Target, a HIT domain-containing protein from Candidate Phyla bacteria: MSAIEECPFCHADERKIKENDLAFVILSNPRKMKGHFLVVPKRHVEKPWELIDREVKAIFSLVFFVQKKVSEKLSVGCDVRQNYRPFLKQGRVKVDHVHYHIMPRDFEDELYTKIEYKEAEMFAELTPEERGEMEKVLS
Starting binder, a nanobody numbered sequentially along the chain: EVQLVESGGGQVETGGSLRLSCQASGSTSSIITTAWFRQRPGKEREFVATINFILDRITYGSSVKGRFTISRDNAKSTVYLQMNSLKPEDTAVYYCYARYNGKQSWGQGTQVTVSS

Predicted starting complex, target first:
Amino acid sequence: MSAIEECPFCHADERKIKENDLAFVILSNPRKMKGHFLVVPKRHVEKPWELIDREVKAIFSLVFFVQKKVSEKLSVGCDVRQNYRPFLKQGRVKVDHVHYHIMPRDFEDELYTKIEYKEAEMFAELTPEERGEMEKVLS
Amino acid sequence: EVQLVESGGGQVETGGSLRLSCQASGSTSSIITTAWFRQRPGKEREFVATINFILDRITYGSSVKGRFTISRDNAKSTVYLQMNSLKPEDTAVYYCYARYNGKQSWGQGTQVTVSS
Repeated sequence: MSAIEECPFCHADERKIKENDLAFVILSNPRKMKGHFLVVPKRHVEKPWELIDREVKAIFSLVFFVQKKVSEKLSVGCDVRQNYRPFLKQGRVKVDHVHYHIMPRDFEDELYTKIEYKEAEMFAELTPEERGEMEKVLS
Repeated sequence: EVQLVESGGGQVETGGSLRLSCQASGSTSSIITTAWFRQRPGKEREFVATINFILDRITYGSSVKGRFTISRDNAKSTVYLQMNSLKPEDTAVYYCYARYNGKQSWGQGTQVTVSS
């Protein structure tokens, strides 16, 4: 089986809620919360930097449309997240086909209370030496 | 537009109860979320409780969970905060918040004072 033949997002015709020429919207299943949408390019792409300009425009046209609708009609806020985690094997909760999560957010919601509640403990002050090292990475 | 009016604040002894009300007027059918925040003396405003009417979701701040209950009366466009087992650290100005059509409104606040 090729990666395309086994990819759930390459075979998502019945799930599409909205689409344009190069991208579409589905509901995540399994979902993290009620109202968890995905925006997905129609072409099978696994590295987000391999998206072409027309695909990026098509994707973010839908991303901002959905994010605006969610923020107006479902919740106070709305996160957009794209994950590139090649160290994880594809399964029910990880799909290699590029996709953008649209997640409704509210004050101290379930995602915060179960996962993010200790996020503040992760922050540290940035040193000048650390800044210099990271700047070299992007040069 | 949505306007919010809080009521029900006052003085109460430790261990007592109060019920705050937040009455909404204007475009009330467009409200998706109502929440309560409070500002304790010398502190920043902090989250207390929220109810999302579309997702049917209620959440509470950790300091009030189990003691406070948020509820609604759609016929009166009113959201309530039942505050039980009150402590001196619950002394604060309590603010009502509403989210509607990508906009938000705050009430003017109501003072709650819990004496020891």

The site on the target mixes greasy and charged surface. A helix supplies Ser71, Glu72, Lys73 and Leu74; strands supply Val76 and Pro104; loops supply Lys34, Gly35, Ser75, Asp106, Phe107, Glu108 and Asp109. In the starting binder, Ala35, Phe37, Phe47, Thr50 and Tyr97 gather around the target's Phe107. Ile32, Ile54 and Leu55 lie against Leu74, and Thr33 and Arg99 meet Val76. Side chains of Asn52, Thr59 and Arg99 add hydrogen bonds to the target's backbone, and Asn52 also bonds to Asp106.

All structures here are computed, and the effect of each change is inferred from a model's confidence in the interface, not measured. Each trial alters the template, the best design so far; only changes expected to help join it.

## Trial 1: Y97H and G102K

What happens when two CDR3 residues change together, Tyr97 to histidine and Gly102 to lysine? The pair is expected to hurt binding badly, so the template stays as it is. Tyr97 lies against the target's Phe107, while Gly102 only grazes Ser71 and Glu72. With both replaced, the model finds no placement it trusts. Losing tyrosine's large aromatic ring may matter, but the trial cannot separate the two changes.

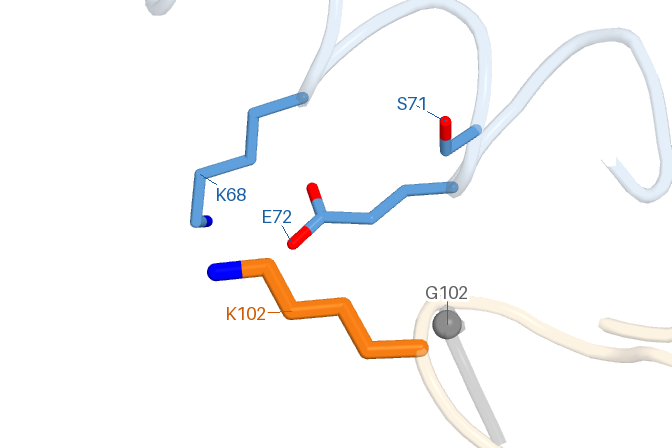
G102K, with the old side chain gray, the new one orange and target residues Lys68, Ser71 and Glu72 blue, the variant laid onto the earlier pose. Each close-up shows one of several predicted models, with close polar atoms joined by dashes; only those that persist from model to model count as bonds in the text.

## Trial 2: L55V, R57K and Y97K

Can the template take a smaller Val55 and a Lys57 in CDR2, along with a Lys97 in CDR3? Badly hurt binding is the expected result, and none of the three is kept. Leu55 touches the target's Lys34 and Leu74, Arg57 makes slight contact with Met33 and Asp109, and Tyr97 covers Phe107. None of these contacts survives in a trustworthy pose. Lysine probably makes a poor stand-in for an aromatic ring, though the blame may be shared.

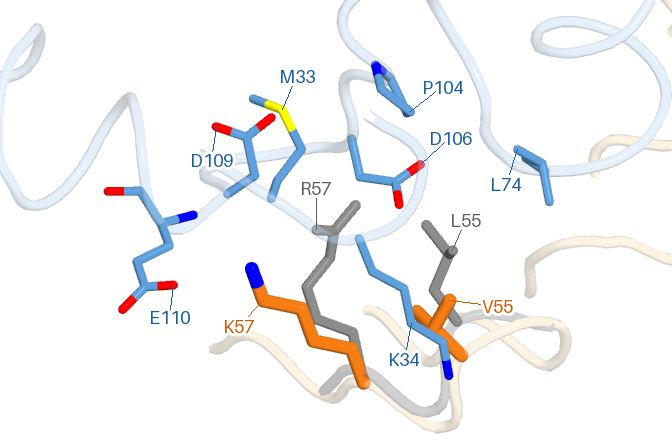
L55V and R57K near target residues Met33, Lys34, Leu74, Pro104, Asp106, Asp109 and Glu110, laid onto the earlier pose.

## Trial 3: I54D

What if Ile54, in CDR2, becomes aspartate? This single change is expected to do serious harm, and the template keeps its isoleucine. Ile54 rests on the target's Leu74; with aspartate, the model no longer settles on a confident pose. The likely reason is that a charged side chain is a poor partner for greasy leucine.

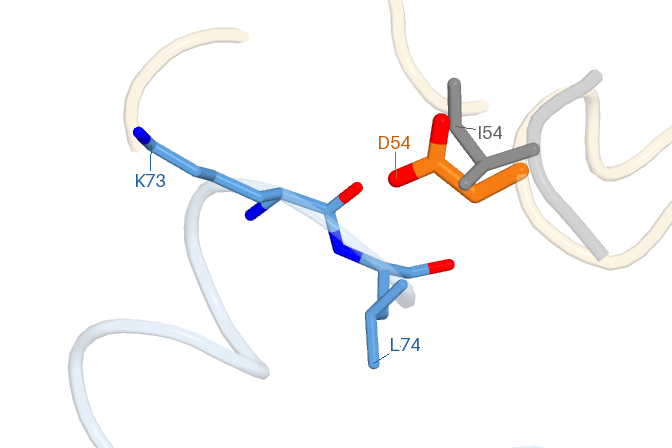
I54D near target residues Lys73 and Leu74, laid onto the earlier pose.

## Trial 4: I32L, A35I and Y97V

How does the template respond to three greasy replacements, Leu32 and Ile35 in CDR1 and Val97 in CDR3? Together they are expected to hurt a great deal, and the template is unchanged. Ile32 meets the target's Lys73, Leu74 and Ser75, while Ala35 and Tyr97 share Phe107. All of this loses its confident placement. Greasiness alone may not replace well-matched shapes, but no one change can be singled out.

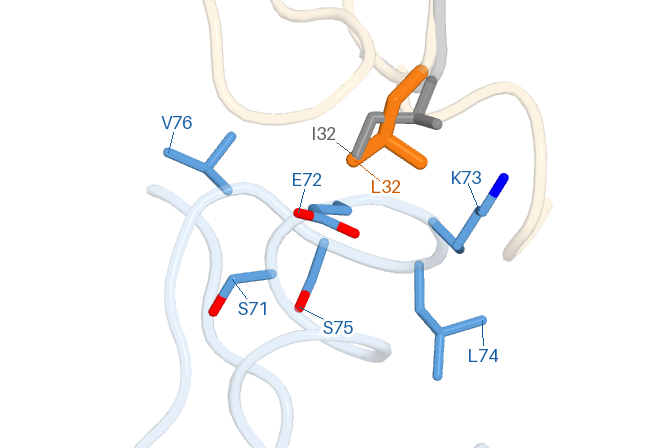
I32L near target residues Ser71, Glu72, Lys73, Leu74, Ser75 and Val76.

## Trial 5: Y97D

What does aspartate do at position 97 when nothing else changes? It is expected to hurt, plainly though less severely than the changes in the earlier trials, so Tyr97 remains. Tyrosine's contact with the target's Phe107 gives way to a side chain the model cannot place with confidence. An acid offers no aromatic surface to Phe107, which probably explains the loss.

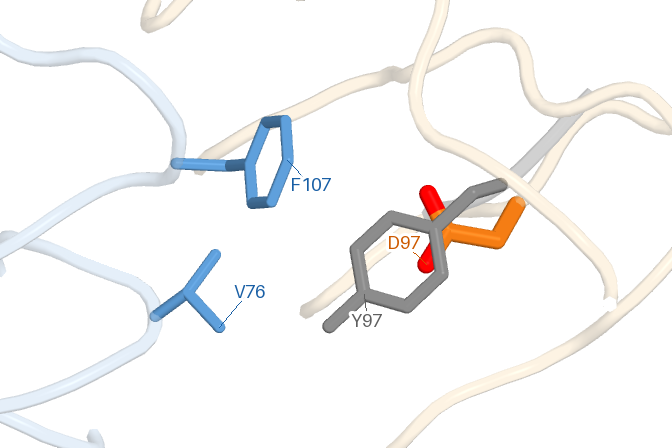
Y97D near target residues Val76 and Phe107.

## Trial 6: L55F, R57T and R99H

What if CDR2 gains Phe55 and Thr57 while CDR3 gains His99? The set is expected to help, and all three changes enter the template. Phe55 keeps Leu55's contacts with the target's Lys34 and Leu74, adds Pro104, and gains a hydrogen bond from its own backbone to Lys34. Thr57 gives up Arg57's slight contacts. His99 still touches Val76 and bonds to the backbone of Ser71, but its second backbone bond moves from Val76 to Ser75. Phenylalanine's larger greasy surface may contribute; the credit remains joint.

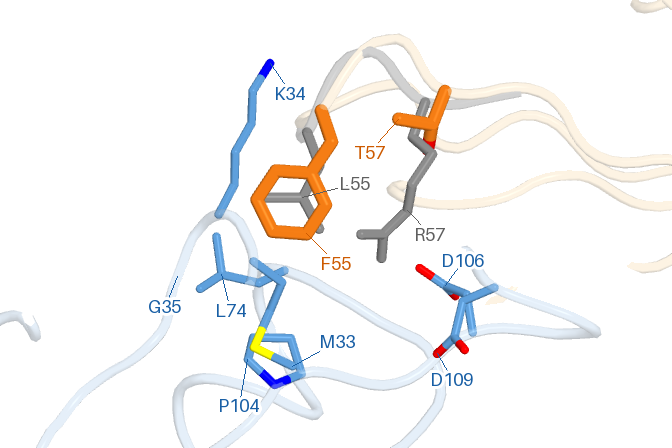
L55F and R57T near target residues Met33, Lys34, Gly35, Leu74, Pro104, Asp106 and Asp109.

## Trial 7: I32V

Does trimming Ile32, in CDR1, to valine make a difference? It is expected to help, and Val32 joins the template. The new side chain touches the same target residues as the old one: Lys73, Leu74 and Ser75. Nearby, the binder's Thr33 gains a hydrogen bond to Asp106. That bond may be part of the gain, but the contacts do not settle the matter.

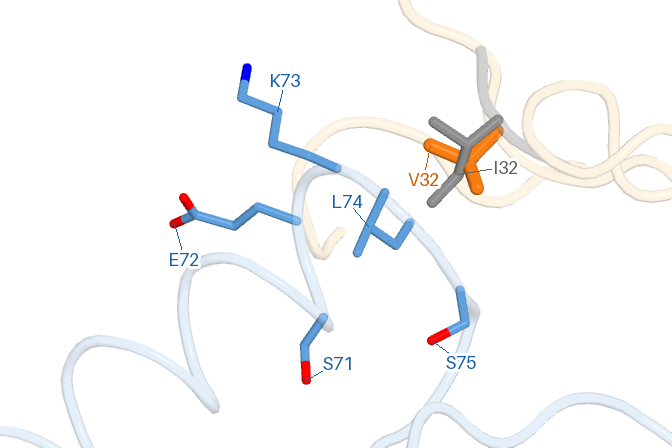
I32V near target residues Ser71, Glu72, Lys73, Leu74 and Ser75.

## Trial 8: T33V and T34V

What follows when neighboring CDR1 threonines, Thr33 and Thr34, both become valine? Predicted binding is expected to improve again, so both valines are carried forward. Val33 keeps the contact with the target's Val76 but gives up the bond to Asp106. Position 34 has no steady contact before or after. Elsewhere, Phe55 reaches Gly35 and Val32 lets go of Ser75. A greasier side chain may suit Val76 better, though the two changes are not separated here.

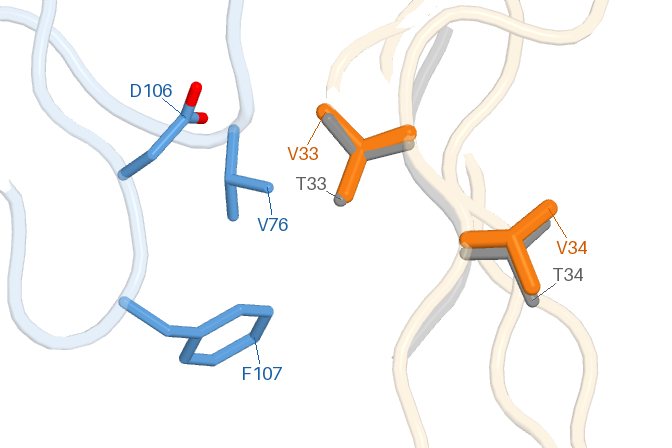
T33V and T34V near target residues Val76, Asp106 and Phe107.

## Trial 9: N52T and Y100A

Can threonine replace Asn52 in CDR2 while alanine replaces Tyr100 in CDR3? The expected effect is severe harm, and neither change is kept. Asn52 bonds to the target's Leu74 backbone and to Asp106; Thr52 merely brushes Asp106. Tyr100's slight contact with Glu72 disappears too. Phe55 also loses its backbone bond to Lys34 and its contacts with Gly35 and Pro104. The lost hydrogen bonds are the likeliest cause, but the changes arrive together.

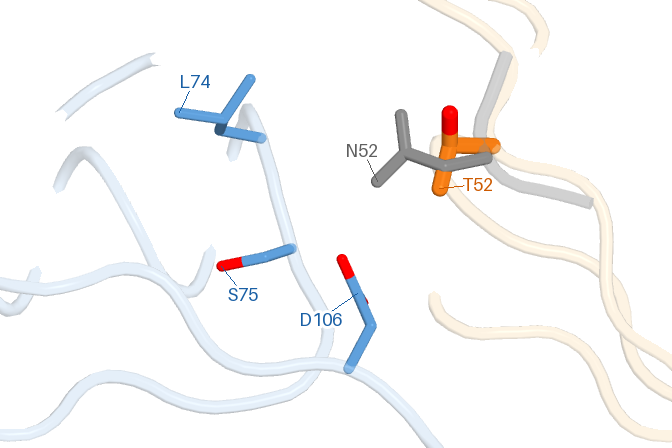
N52T near target residues Leu74, Ser75 and Asp106.

## Trial 10: V33I and Y97N

What if Val33, in CDR1, grows to isoleucine as Tyr97, in CDR3, becomes asparagine? The combination is expected to hurt badly, leaving the template as it was. Ile33 keeps the target's Val76 and adds Ser75, yet Asn97 has no steady contact where Tyr97 met Phe107. Phe55 also loses Gly35. Swapping an aromatic ring for a small polar group is a plausible cause, though Ile33 may share it.

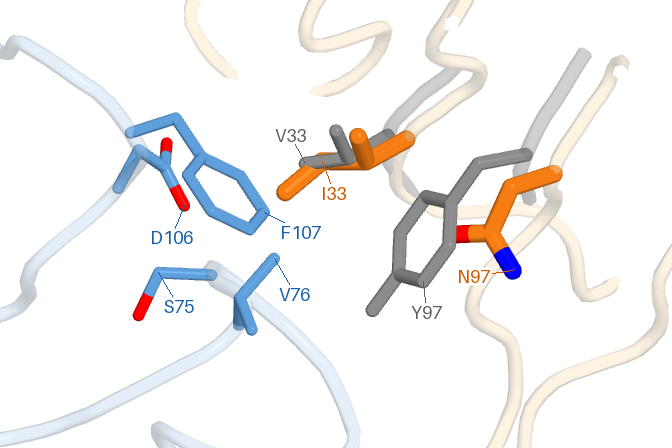
V33I and Y97N near target residues Ser75, Val76, Asp106 and Phe107.

## Trial 11: F55L, H99R and Q104E

What happens if positions 55 and 99 return to the starting leucine and arginine while Gln104, in CDR3, becomes glutamate? Binding is expected to suffer, and the template keeps Phe55, His99 and Gln104. Leu55 retains the backbone bond to the target's Lys34 and the contacts with Lys34 and Leu74, but loses Gly35 and Pro104. Arg99 bonds to the backbone of Ser71 and Val76 rather than Ser71 and Ser75. Position 104 touches nothing steadily in either form. Leucine's smaller surface may account for part of the loss.

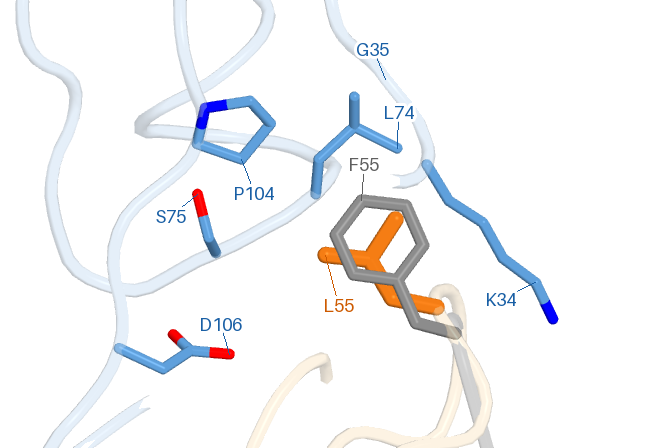
F55L near target residues Lys34, Gly35, Leu74, Ser75, Pro104 and Asp106.

## Trial 12: F55L, Y100S and G102L

Does Leu55 fare differently beside two CDR3 changes, Ser100 and Leu102? This set, too, is expected to hurt, and the template does not move. Leu55 again misses the target's Gly35 and Pro104. Leu102 gains contacts with Lys68, Ser71 and Glu72, but Tyr100's slight touch on Glu72 goes, as do Ile54's contact with Leu74 and Asn101's hydrogen bond to Lys73. New contacts at one position apparently do not repay losses elsewhere.

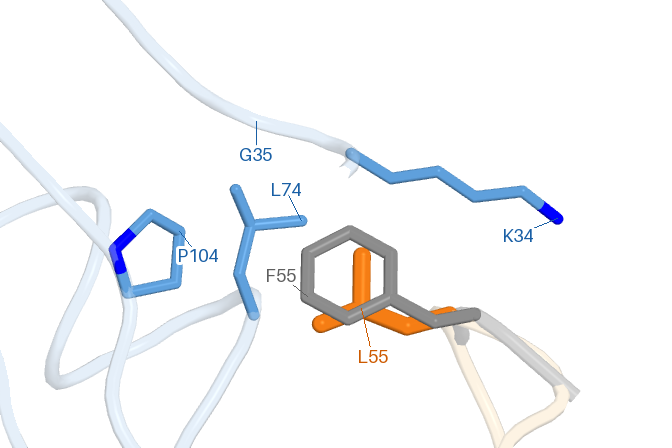
F55L near target residues Lys34, Gly35, Leu74 and Pro104.

## Trial 13: T50V

Is valine, much the same size as threonine, a fair exchange at position 50 in CDR2? It is expected to hurt, so Thr50 stays. Threonine's contact with the target's Phe107 thins to a light touch with valine. The two side chains differ mainly in polarity, but the contacts do not show why that matters here.

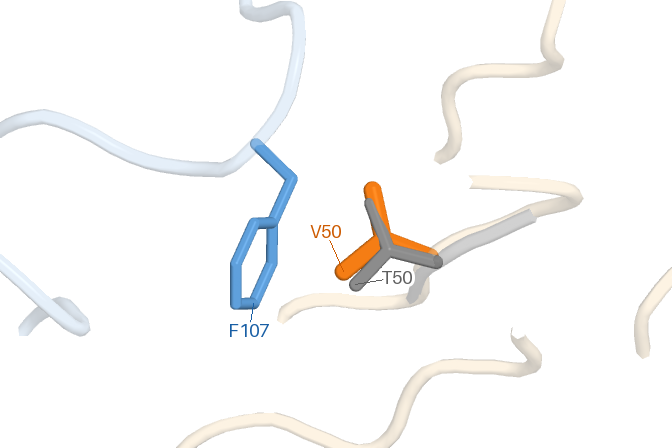
T50V near target residue Phe107.

## Trial 14: Y97R

Could a long, positively charged arginine serve at position 97? It is expected to hurt badly, and Tyr97 is retained. Arg97 makes only slight contact with the target's Val76 and Phe107. Ala35 loses Phe107 as well, and Phe55 loses Gly35. Length evidently does not make up for the missing aromatic ring.

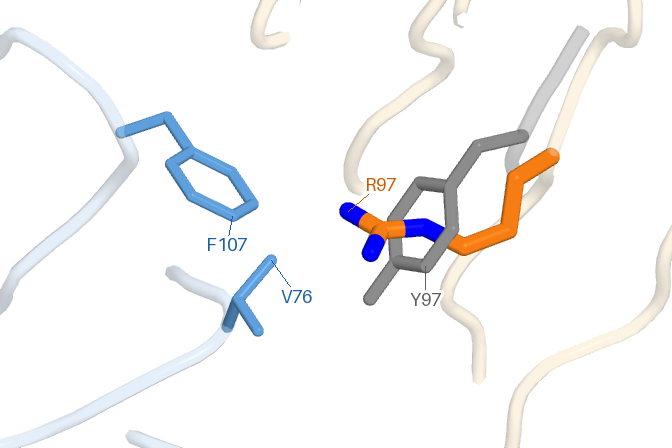
Y97R near target residues Val76 and Phe107.

## Trial 15: Y97N

What does asparagine do at position 97 without a second change? On its own it is expected to hurt, but less than when paired with Ile33, and the template is untouched. The firm contact between Tyr97 and the target's Phe107 shrinks to a faint one. A small polar side chain probably covers too little of that ring.

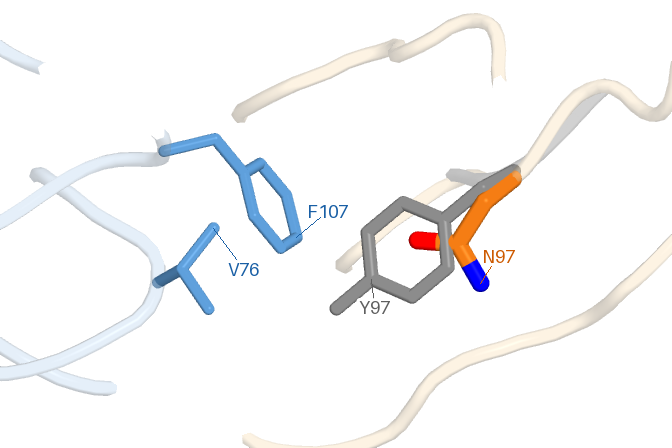
Y97N near target residues Val76 and Phe107.

## Trial 16: T28V and V34T

Do two CDR1 changes matter, Thr28 to valine and Val34 back to threonine? They are expected to be close to neutral, and the template is kept. Neither position has a steady contact with the target in either form, which fits the small effect.

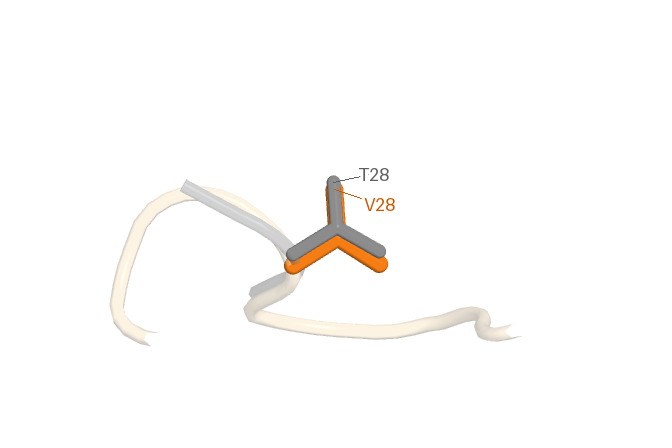
T28V, with no target residue close enough to be drawn.

## Trial 17: I54Y and F55E

What if adjacent CDR2 residues become Tyr54 and Glu55? Severe harm is expected, and the template keeps Ile54 and Phe55. Tyr54 still meets the target's Leu74. Glu55 touches Lys34 but loses the backbone bond there and the contacts with Gly35, Leu74 and Pro104. Asn101's bond to Lys73 goes too. A charge opposite to lysine's seems unable to replace phenylalanine's greasy surface, though Tyr54 may also contribute.

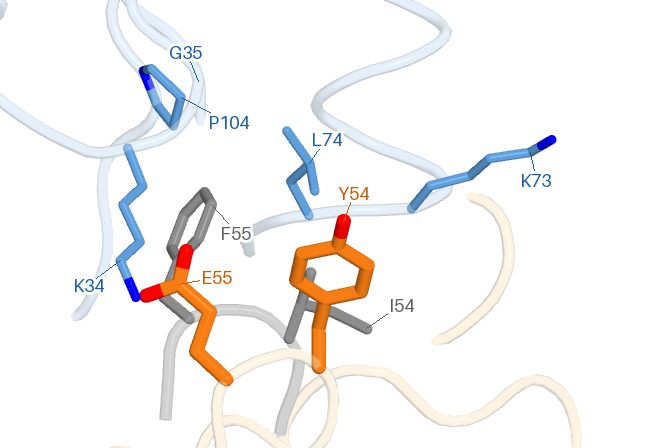
I54Y and F55E near target residues Lys34, Gly35, Lys73, Leu74 and Pro104.

## After the trials

The best design is the template from trial 8, carrying I32V, T33V, T34V, L55F, R57T and R99H: EVQLVESGGGQVETGGSLRLSCQASGSTSSIVVVAWFRQRPGKEREFVATINFIFDTITYGSSVKGRFTISRDNAKSTVYLQMNSLKPEDTAVYYCYAHYNGKQSWGQGTQVTVSS

It is expected to bind far better than the start, and its modelled interface is confident.

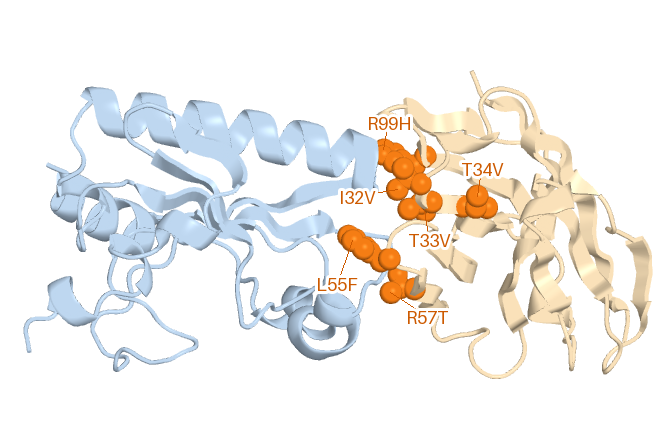
The whole final complex, with the target pale blue, the binder pale orange and the side chains that differ from the start shown as orange spheres.

The predictions favor a binder that covers the target's Phe107 with an aromatic side chain. Tyr97 does this, and every replacement tried there, alone or in company, is expected to hurt. Thr50 belongs to the same patch, and valine is a poor substitute.

Around Leu74, the predictions favor greasy side chains: valine at 32, isoleucine at 54 and phenylalanine at 55, which also reaches Pro104. Aspartate at 54 is best avoided; glutamate at 55 looks unwise, though it was tried only beside Tyr54. Valine at 33 seems to suit Val76, and since returning position 34 to threonine alongside T28V changes little, Val33 is the likelier source of trial 8's gain.

Polar side chains matter where they hydrogen-bond. Asn52, bonded to Leu74's backbone and Asp106, is probably worth keeping, though its loss was tested only alongside Y100A. His99 sits in the best design, but its own share of the gain is unresolved.